A minibinder on a bacterial pleckstrin homology domain, one variant at a time

A leucine set among arginines marks this site. It offers a small greasy patch on a target helix, with positive charge on either side, so a binder has to satisfy both kinds of chemistry at once. The target is a bacterial pleckstrin homology domain-containing protein, and the chain studied here may be only one domain of it.

Target sequence: MGALLADEVAERIRSVSRTALGESCRSVTYFTKDDFEQLYLRDDLEKDADLTGFIGHEWRGFRLTQAAYEGTELGKYKYTVRAFENGYLIRVTGDREGVFVTTDPRPLHDFETVADALREVFREDL

The leucine is Leu64, and its charged neighbors are Arg60 and Arg63. On the same stretch of the target lie His57 at one end and Ala67, Ala68 and Tyr69 at the other, while Arg82 reaches in from a nearby strand. The binder is a minibinder of 88 residues.

Starting design: GVRLDFTHPEFYAFVDRVLDDPEFAARQAARFSSENSFHEILAHANEASGYRGGTFYHVVGGYFVKIIVTEERVILEVEPLAEVLRRQ

In silico complex, binder last:
């Protein structure tokens, strides 16, 4: 099918991600339960062949973790960070949709900055 | 103890049902003394299911949890930790 997002919202997601991470930003992907749309891929990288399996694991993991921790003293979910040998993945997930951003290594506080900006987009436009 | 044995699609469907059907979730969780422990065990199994294979061990809420993943199967074996230690 065509685009999952209005062009304006897609551009805002790209913009907040690229502003926060600069040239370190590797990719930006919007997803729902059933589908995804890659909004940005750094030009030195190749498109991943199989995002569907990855998105399924992330979605189930988010929902299970929410069920395990909801109502605890830690408060509401904000974002997830996964660390890998060559980079990081930052994911912001809501009830029906989410975004993940991959980046070269960066200081930890930069991840909160991009996550907060992405969460603001969801509150204003989604 | 409790043993759950799935194909990967069966595991995904089981997790979806636990998340979408509170009465089913409560019935399954009753086998583990708390619903929080059950969801945490499933979170570990979901993470493990993303690997091509392996055996993963956890201690969750007084339970010893063994997760076995092959290309075809996701298997959870959950035992009270006290029983495991008594056998050692």
């Amino acid at each position: 099918m065509g685009a999952l997002l209005a062009d304006e919202v897609a551009e805002r997601i790209r913009s907040v991600s690229r502003t926060a991470l600069g040239e370190s930003c590797r990719s930006v992907t919007y997803f729902t339960k059933d589908d995804f749309e890659q909004l940005y891929l750094r030009d030195d990288l190749e498109k991943d062949a199989d995002l569907t399996g990855f998105i399924g694991h992330e979605w189930r993991g988010f929902r299970l973790t929410q069920a395990a921790y909801e109502g605890t003293e830690l408060g509401k979910y904000k974002y997830t960070v996964r660390a890998f040998e060559n980079g990081y993945l930052i994911r912001v997930t809501g009830d029906r949709e989410g975004v993940f951003v991959t980046t070269d290594p960066r200081p930890l506080h930069d991840f909160e900055t991009v996550a907060d900006a992405l969460r603001e987009v969801f509150r204003e436009d989604l | 103890g409790v043993r759950l044995d799935f194909t990967h699609p069966e595991f995904y469907a089981f997790v979806d049902r636990v998340l979408d059907d509170p009465e089913f979730a409560a019935r399954q969780a009753a086998r583990f003394s708390s619903e929080n422990s059950f969801h945490e065990i499933l979170a570990h199994a979901n993470e493990a299911s993303g690997y091509r294979g392996g055996t993963f061990y956890h201690v969750v809420g007084g339970y010893f949890v063994k997760i076995i993943v092959t290309e075809e199967r996701v298997i959870l074996e959950v035992e009270p930790l006290a029983e495991v230690l008594r056998r050692q």

The structures here are computed, and so are the verdicts on binding, which rest on scores of predicted interfaces and not on any laboratory measurement.

The starting design meets the target with its first and third helices. From helix 1, Tyr12 and Val15 lie against the target's Arg60, Val15 and Leu19 touch Leu64, and Asp20 forms a salt bridge with Arg63. From helix 3, His39 covers Ala67 and Ala68, Leu42 and Ala43 rest on Leu64, Asn46 hydrogen-bonds to Arg60 and to the backbone of His57, and Glu47 forms a salt bridge with Arg82. Every mutation below is in the binder, and each variant is compared with the working design, meaning the best one so far.

The first variant carries His39Phe. It is predicted to bind better, and the mutation is kept. Position 39 sits on helix 3 over the target's Ala67 and Ala68, and both the old and new side chains pack there. The likely gain is in character: phenylalanine is a large apolar ring, a better match for two alanines than the more polar histidine.

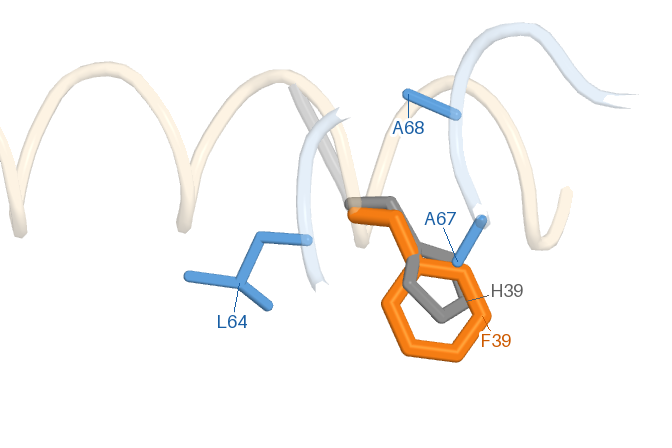
Close-up of His39Phe near the target's Leu64, Ala67 and Ala68, with the old side chain gray, the new one orange and the target's residues blue. These views use one predicted model apiece and draw its polar contacts as dashes; a bond that most other predictions lack is treated as absent in the text.

Next comes Glu47Asp, which is expected to hurt, so the working design stays as it was. Glu47, on helix 3, holds a salt bridge with the target's Arg82. Aspartate carries the same charge on a shorter side chain, and the model no longer places it with any certainty. A plausible reading is that the shorter acid does not reach the arginine as well.

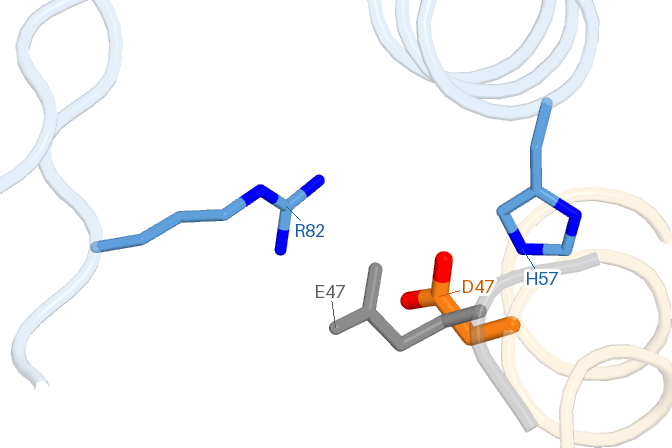
Close-up of Glu47Asp near the target's His57 and Arg82.

The variant Asn46Phe + Arg52Lys is predicted to bind about as well as the working design, and it is not carried forward. Asn46 hydrogen-bonds to the target's Arg60 and to the backbone of His57. Phe46 gives up both bonds and packs instead on His57, Arg60, Gly61 and Leu64. Elsewhere, the binder's Asp16 gains a salt bridge with Arg60. Residue 52 lies in a loop and has no steady contact with the target before or after. Perhaps the added packing roughly pays for the lost hydrogen bonds.

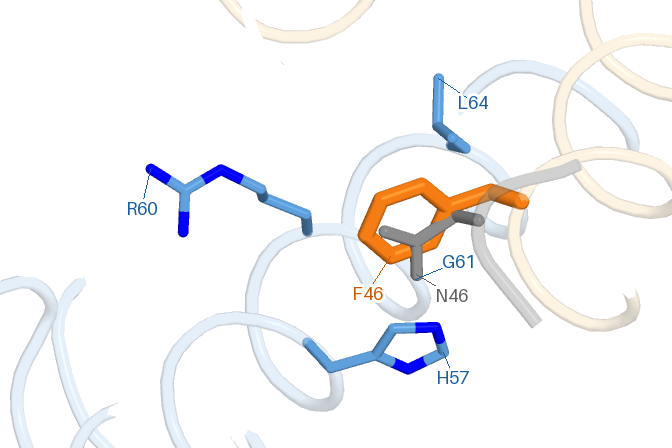
Close-up of Asn46Phe near the target's His57, Arg60, Gly61 and Leu64.

With Glu47Ala, the variant is expected to be a weaker binder, and the working design is unchanged. This mutation removes the acid altogether, and with it any chance of a salt bridge to the target's Arg82. Alanine's own placement is uncertain in the model. Loss of the negative charge facing an arginine is the simplest explanation.

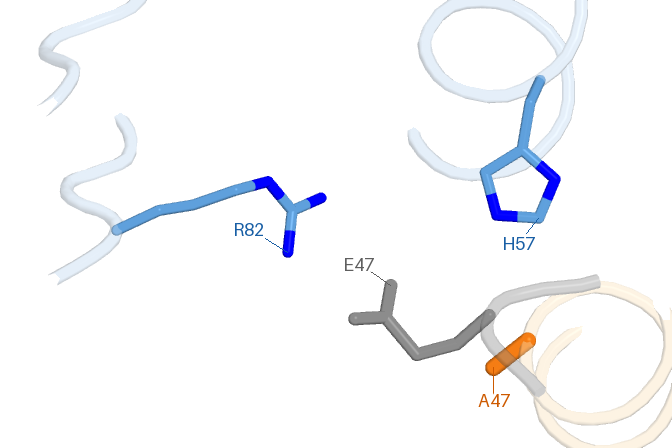
Close-up of Glu47Ala near the target's His57 and Arg82.

The pair Tyr12Phe + Ala43Thr is predicted to bind worse and is set aside. Tyr12, on helix 1, packs on the target's His57 and Arg60, while Ala43, on helix 3, packs on Leu64. Neither replacement is positioned clearly enough to read its contacts. Threonine is bulkier and more polar than alanine, which may suit the space beside a leucine poorly, but the two mutations came together and the blame cannot be divided.

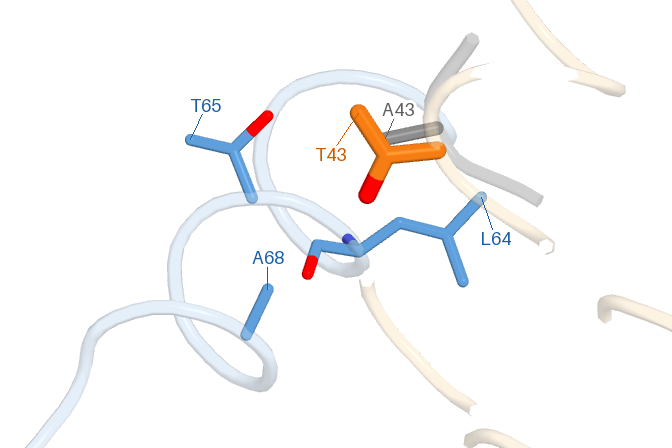
Close-up of Ala43Thr near the target's Leu64, Thr65 and Ala68.

Asn46Tyr, tried alone, is predicted to bind far worse, and the working design stands. The asparagine's hydrogen bonds to the target's Arg60 and His57 backbone are gone, and the model offers no reliable position for the tyrosine. Since phenylalanine at this spot comes out level, ring size alone cannot explain so large a drop, and the contacts do not supply the rest of the answer.

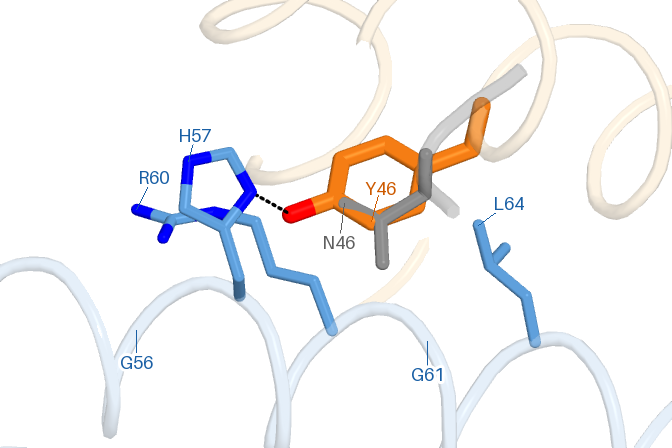
Close-up of Asn46Tyr near the target's Gly56, His57, Arg60, Gly61 and Leu64.

Asn46Phe now appears by itself. It is expected neither to help nor to hurt, so it is not adopted. The contacts repeat those seen when it was paired with Arg52Lys: Phe46 packs on the target's His57, Arg60, Gly61 and Leu64, and Asp16 reaches Arg60, while Val15 lets go of Arg60. The matching results suggest that the loop mutation added little.

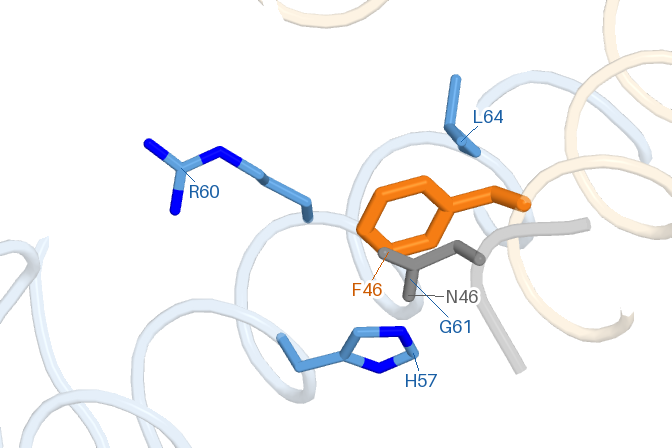
Close-up of Asn46Phe as a single mutation, near the target's His57, Arg60, Gly61 and Leu64.

Glu47Arg + Ser49Gln is predicted to bind worse, and neither mutation is kept. Glu47 has its salt bridge with the target's Arg82, and Ser49, also on helix 3, hydrogen-bonds to His57. Both new side chains are poorly defined in the model. Placing an arginine opposite an arginine sets like charges against each other, a probable part of the problem, although the share owed to Ser49Gln is unknown.

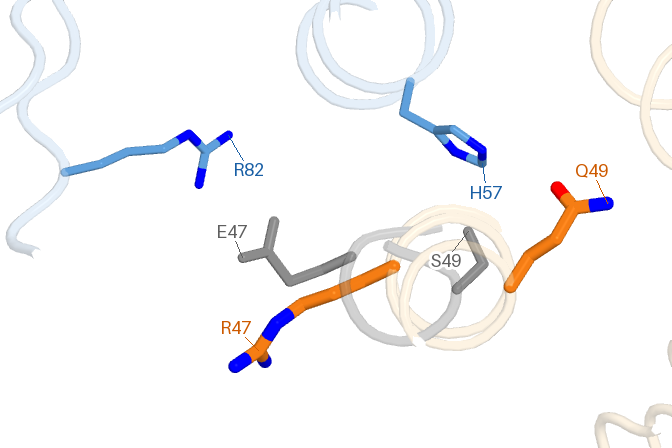
Close-up of Glu47Arg and Ser49Gln near the target's His57 and Arg82.

The variant with Tyr12Gln + Asn36Gln is expected to be a stronger binder, and both mutations enter the working design. Gln12 keeps its packing on the target's Arg60 but leaves His57. Residue 36, on helix 3, has only a glancing contact with the target in either form, moving from Ala67 and Ala68 to Ala68 and Tyr69. Meanwhile Asp16 gains a salt bridge with Arg60, and Asn46 loses its hydrogen bond to that same arginine. The new pairing of opposite charges may contribute, but it also arose with Asn46Phe, which brought no gain, so the cause stays open.

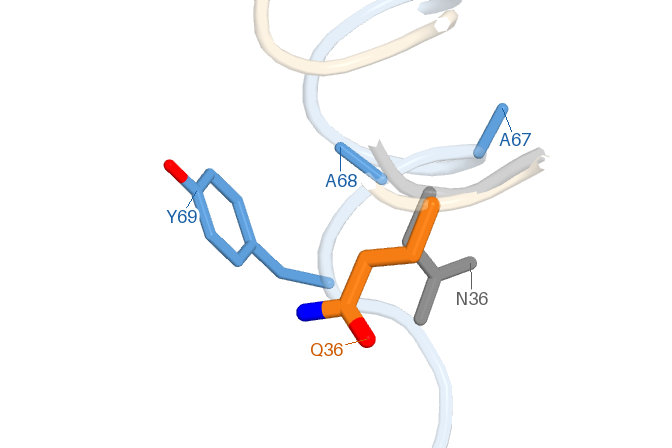
Close-up of Asn36Gln near the target's Ala67, Ala68 and Tyr69.

Asn46Trp + Gly62Asp follows. It is predicted to bind better, and the pair is carried forward. Trp46 packs on the target's His57, Arg60 and Leu64, where Asn46 in the working design packed only on Leu64. Its side chain also hydrogen-bonds to the backbone of His57, and the hydrogen bond from its own backbone to His57 remains. Residue 62 is in a loop without steady target contact. The broad tryptophan ring probably matters most, since it covers more surface, but no variant tests it without Gly62Asp.

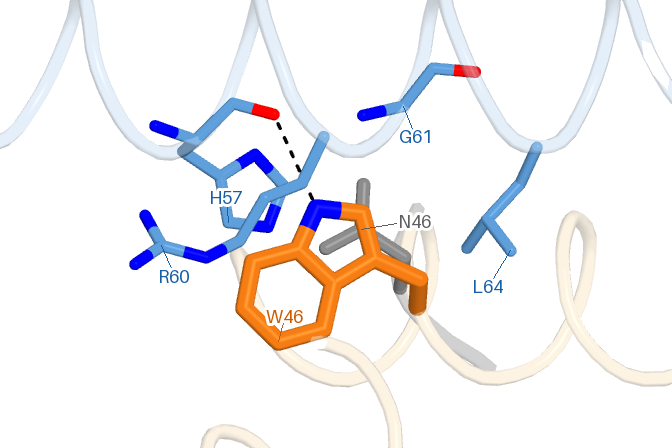
Close-up of Asn46Trp near the target's His57, Arg60, Gly61 and Leu64.

Asp20Glu + Ala43Ser is predicted to bind far worse, and the working design is retained. On helix 1, Asp20 pairs with the target's Arg63; the longer Glu20 pairs with the target's Lys33 instead. Ser43 still packs on Leu64. The whole pose shifts, and the salt bridge between Glu47 and Arg82 is among the contacts lost. The switch of charged partner fits the shift, but the serine's part cannot be separated out.

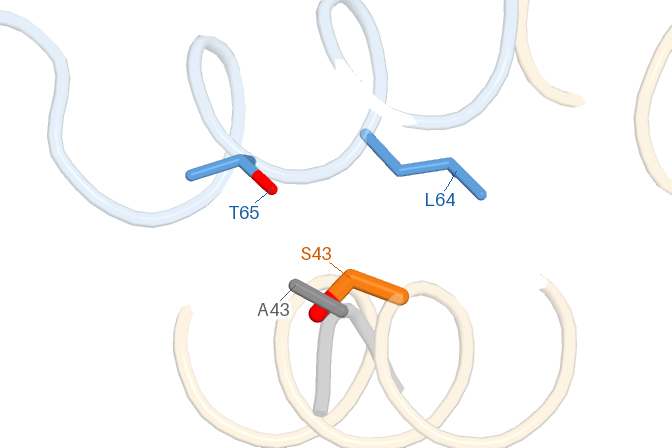
Close-up of Ala43Ser near the target's Leu64 and Thr65.

For Leu19Met + Ser49Gln, the expected effect is a much weaker binder, and the working design does not change. Leu19, on helix 1, packs on the target's Arg60, Arg63 and Leu64, and its backbone hydrogen-bonds to Arg63. Ser49 now only grazes His57. Neither new side chain has a dependable position. Methionine is also apolar but more flexible, which may make it a looser fit, though this pair does not show which mutation does the damage.

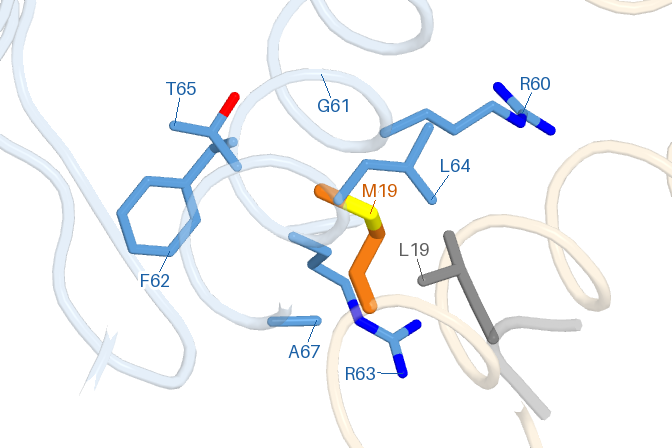
Close-up of Leu19Met, laid onto the earlier design's pose, near the target's Arg60, Gly61, Phe62, Arg63, Leu64, Thr65 and Ala67.

Phe64Tyr is a mutation away from the interface, on the binder's third strand, and it is predicted to make binding far worse. It is not kept. Neither side chain has steady contact with the target, yet the pose shifts, and Glu40 loses its hydrogen bond to the target's Tyr69. Direct contacts do not explain this. One possibility is that the added polar hydroxyl disturbs the binder's own packing.

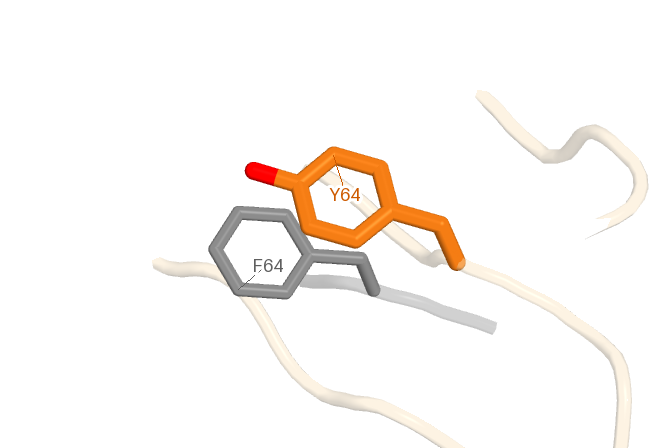
Close-up of Phe64Tyr, with no target residue close enough to be drawn.

Phe39Leu + Trp46Gln is expected to hurt badly, and both mutations are dropped. Leu39 still packs on the target's Ala67 and Ala68 but no longer on Leu64. Gln46 hydrogen-bonds to His57 and touches Arg60 and Leu64, yet loses the packing on His57. Two aromatic rings are gone at once, which probably costs apolar contact, in proportions this variant cannot reveal.

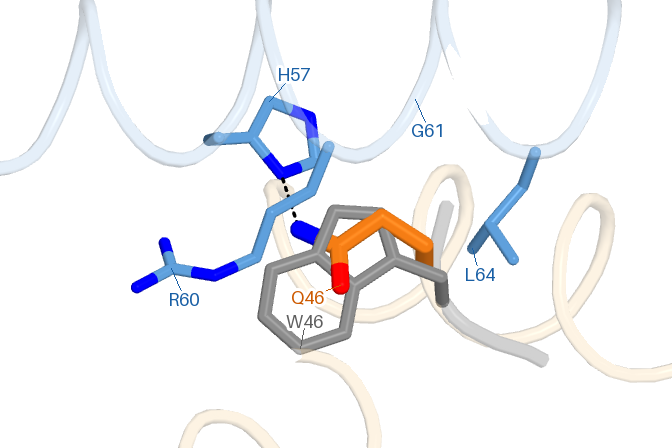
Close-up of Trp46Gln near the target's His57, Arg60, Gly61 and Leu64.

Val15Leu + Trp46Leu is another pair, and it too is predicted to bind far worse; the working design remains. Val15, on helix 1, packs on the target's Arg60 and Leu64, close to the surface that Trp46 covers. Both leucines are placed without confidence. Leucine is apolar but lacks the tryptophan's broad ring, a likely handicap at position 46, while the effect of Val15Leu is hidden behind it.

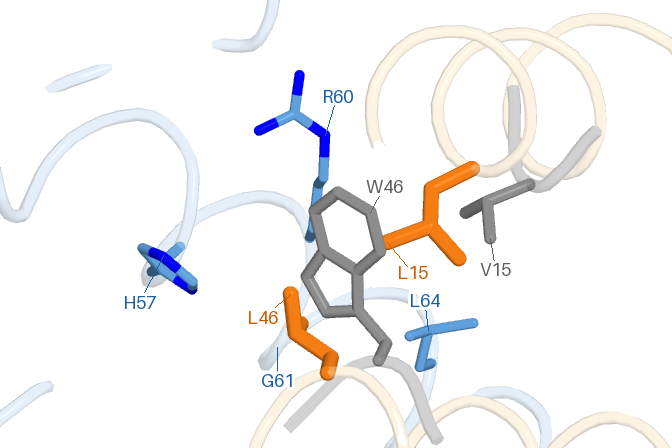
Close-up of Trp46Leu and Val15Leu near the target's His57, Arg60, Gly61 and Leu64.

Phe39Leu + Glu40Arg is predicted to bind worse and is not adopted. Leu39 again loses the target's Leu64 while holding Ala67 and Ala68. At position 40, on helix 3, the glutamate's hydrogen bond to the target's Tyr69 disappears, and the arginine packs on Ala68 and Tyr69. The lost hydrogen bond and the smaller apolar side chain could each contribute.

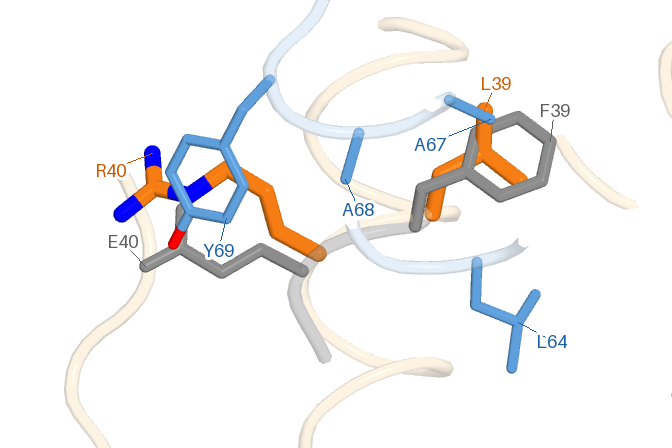
Close-up of Phe39Leu and Glu40Arg near the target's Leu64, Ala67, Ala68 and Tyr69.

Gly50Met is expected to help, and it joins the working design. Gly50, near the end of helix 3, scarcely meets the target's His57. Met50 packs on both His57 and Arg82. The inference is simple: glycine has no side chain to offer, and methionine supplies a long apolar one.

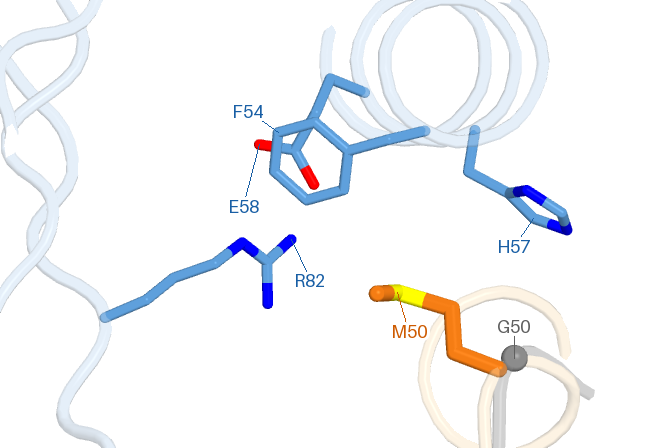
Close-up of Gly50Met near the target's Phe54, His57, Glu58 and Arg82.

Phe39Ser, a single mutation, is predicted to bind worse, so Phe39 stays. Ser39 keeps contact with the target's Ala67 and Ala68 but not with Leu64. Serine is small and polar, and presumably leaves this greasy patch less well covered.

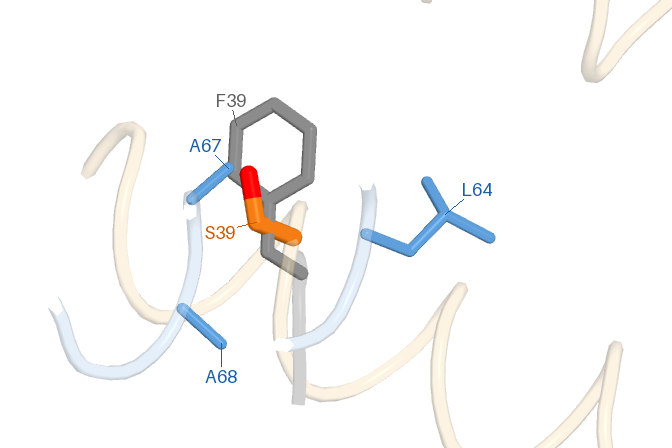
Close-up of Phe39Ser near the target's Leu64, Ala67 and Ala68.

Phe39Tyr is predicted to bind about equally well, and the working design keeps its phenylalanine. Tyr39 packs on the same three target residues, Leu64, Ala67 and Ala68. The ring seems to be what counts here, with the extra hydroxyl making no clear difference.

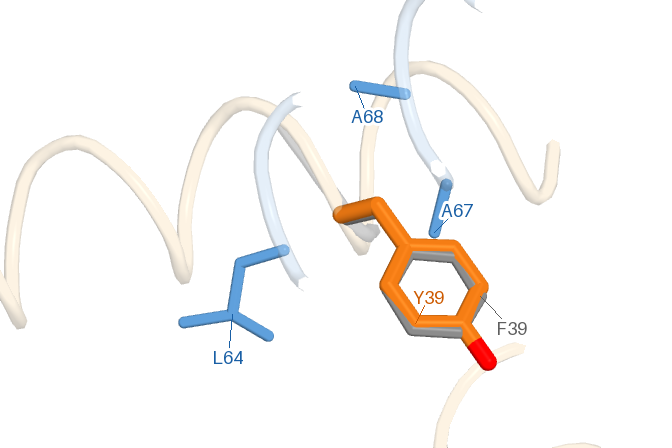
Close-up of Phe39Tyr near the target's Leu64, Ala67 and Ala68.

That was the last variant, so the best design overall is the one completed by Gly50Met. It differs from the start by Tyr12Gln, Asn36Gln, His39Phe, Asn46Trp, Gly50Met and Gly62Asp, and it is predicted to bind far better than the starting design.

Final design: GVRLDFTHPEFQAFVDRVLDDPEFAARQAARFSSEQSFFEILAHAWEASMYRGGTFYHVVGDYFVKIIVTEERVILEVEPLAEVLRRQ

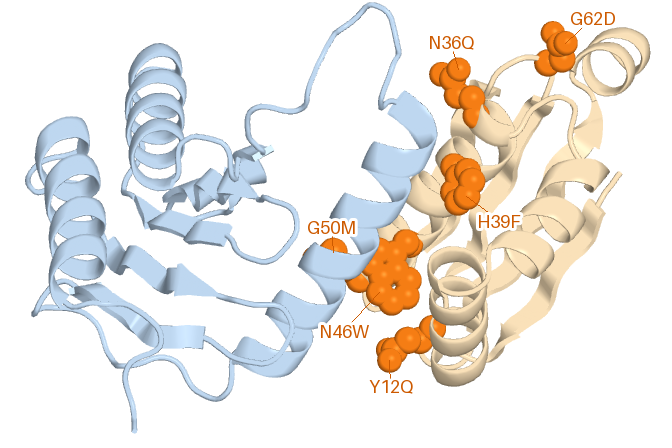
The whole final complex, with the target pale blue, the binder pale orange, and the side chains that differ from the start shown as orange spheres.

Taken together, the predictions favor a binder that covers the greasy patch and answers the arginines around it. Position 39 wants an aromatic ring over the target's Leu64, Ala67 and Ala68: phenylalanine and tyrosine come out level, and serine is worse. Leucine is also worse, though only tested in pairs. Position 46 favors tryptophan against His57, Arg60 and Leu64, with the caution that it arrived alongside Gly62Asp. Phenylalanine there merely matched asparagine, and tyrosine was far worse, so not every aromatic will do. Position 50 gains from methionine, which reaches His57 and Arg82.

Charge matters just as much. Position 47 should stay glutamate to face Arg82, since aspartate and alanine each hurt alone and arginine did so in a pair. Asp20 opposite Arg63 and Glu40 beside Tyr69 look worth keeping, as do Val15, Leu19 and a small, apolar Ala43 around Leu64, but those positions were changed only in combination, so the evidence is weaker. Glutamine at position 12 is acceptable at least alongside Asn36Gln. The things to avoid are losing the acid that faces Arg82, trading the ring at position 39 for something small and polar, and assuming that a residue far from the interface, such as Phe64, is free to change.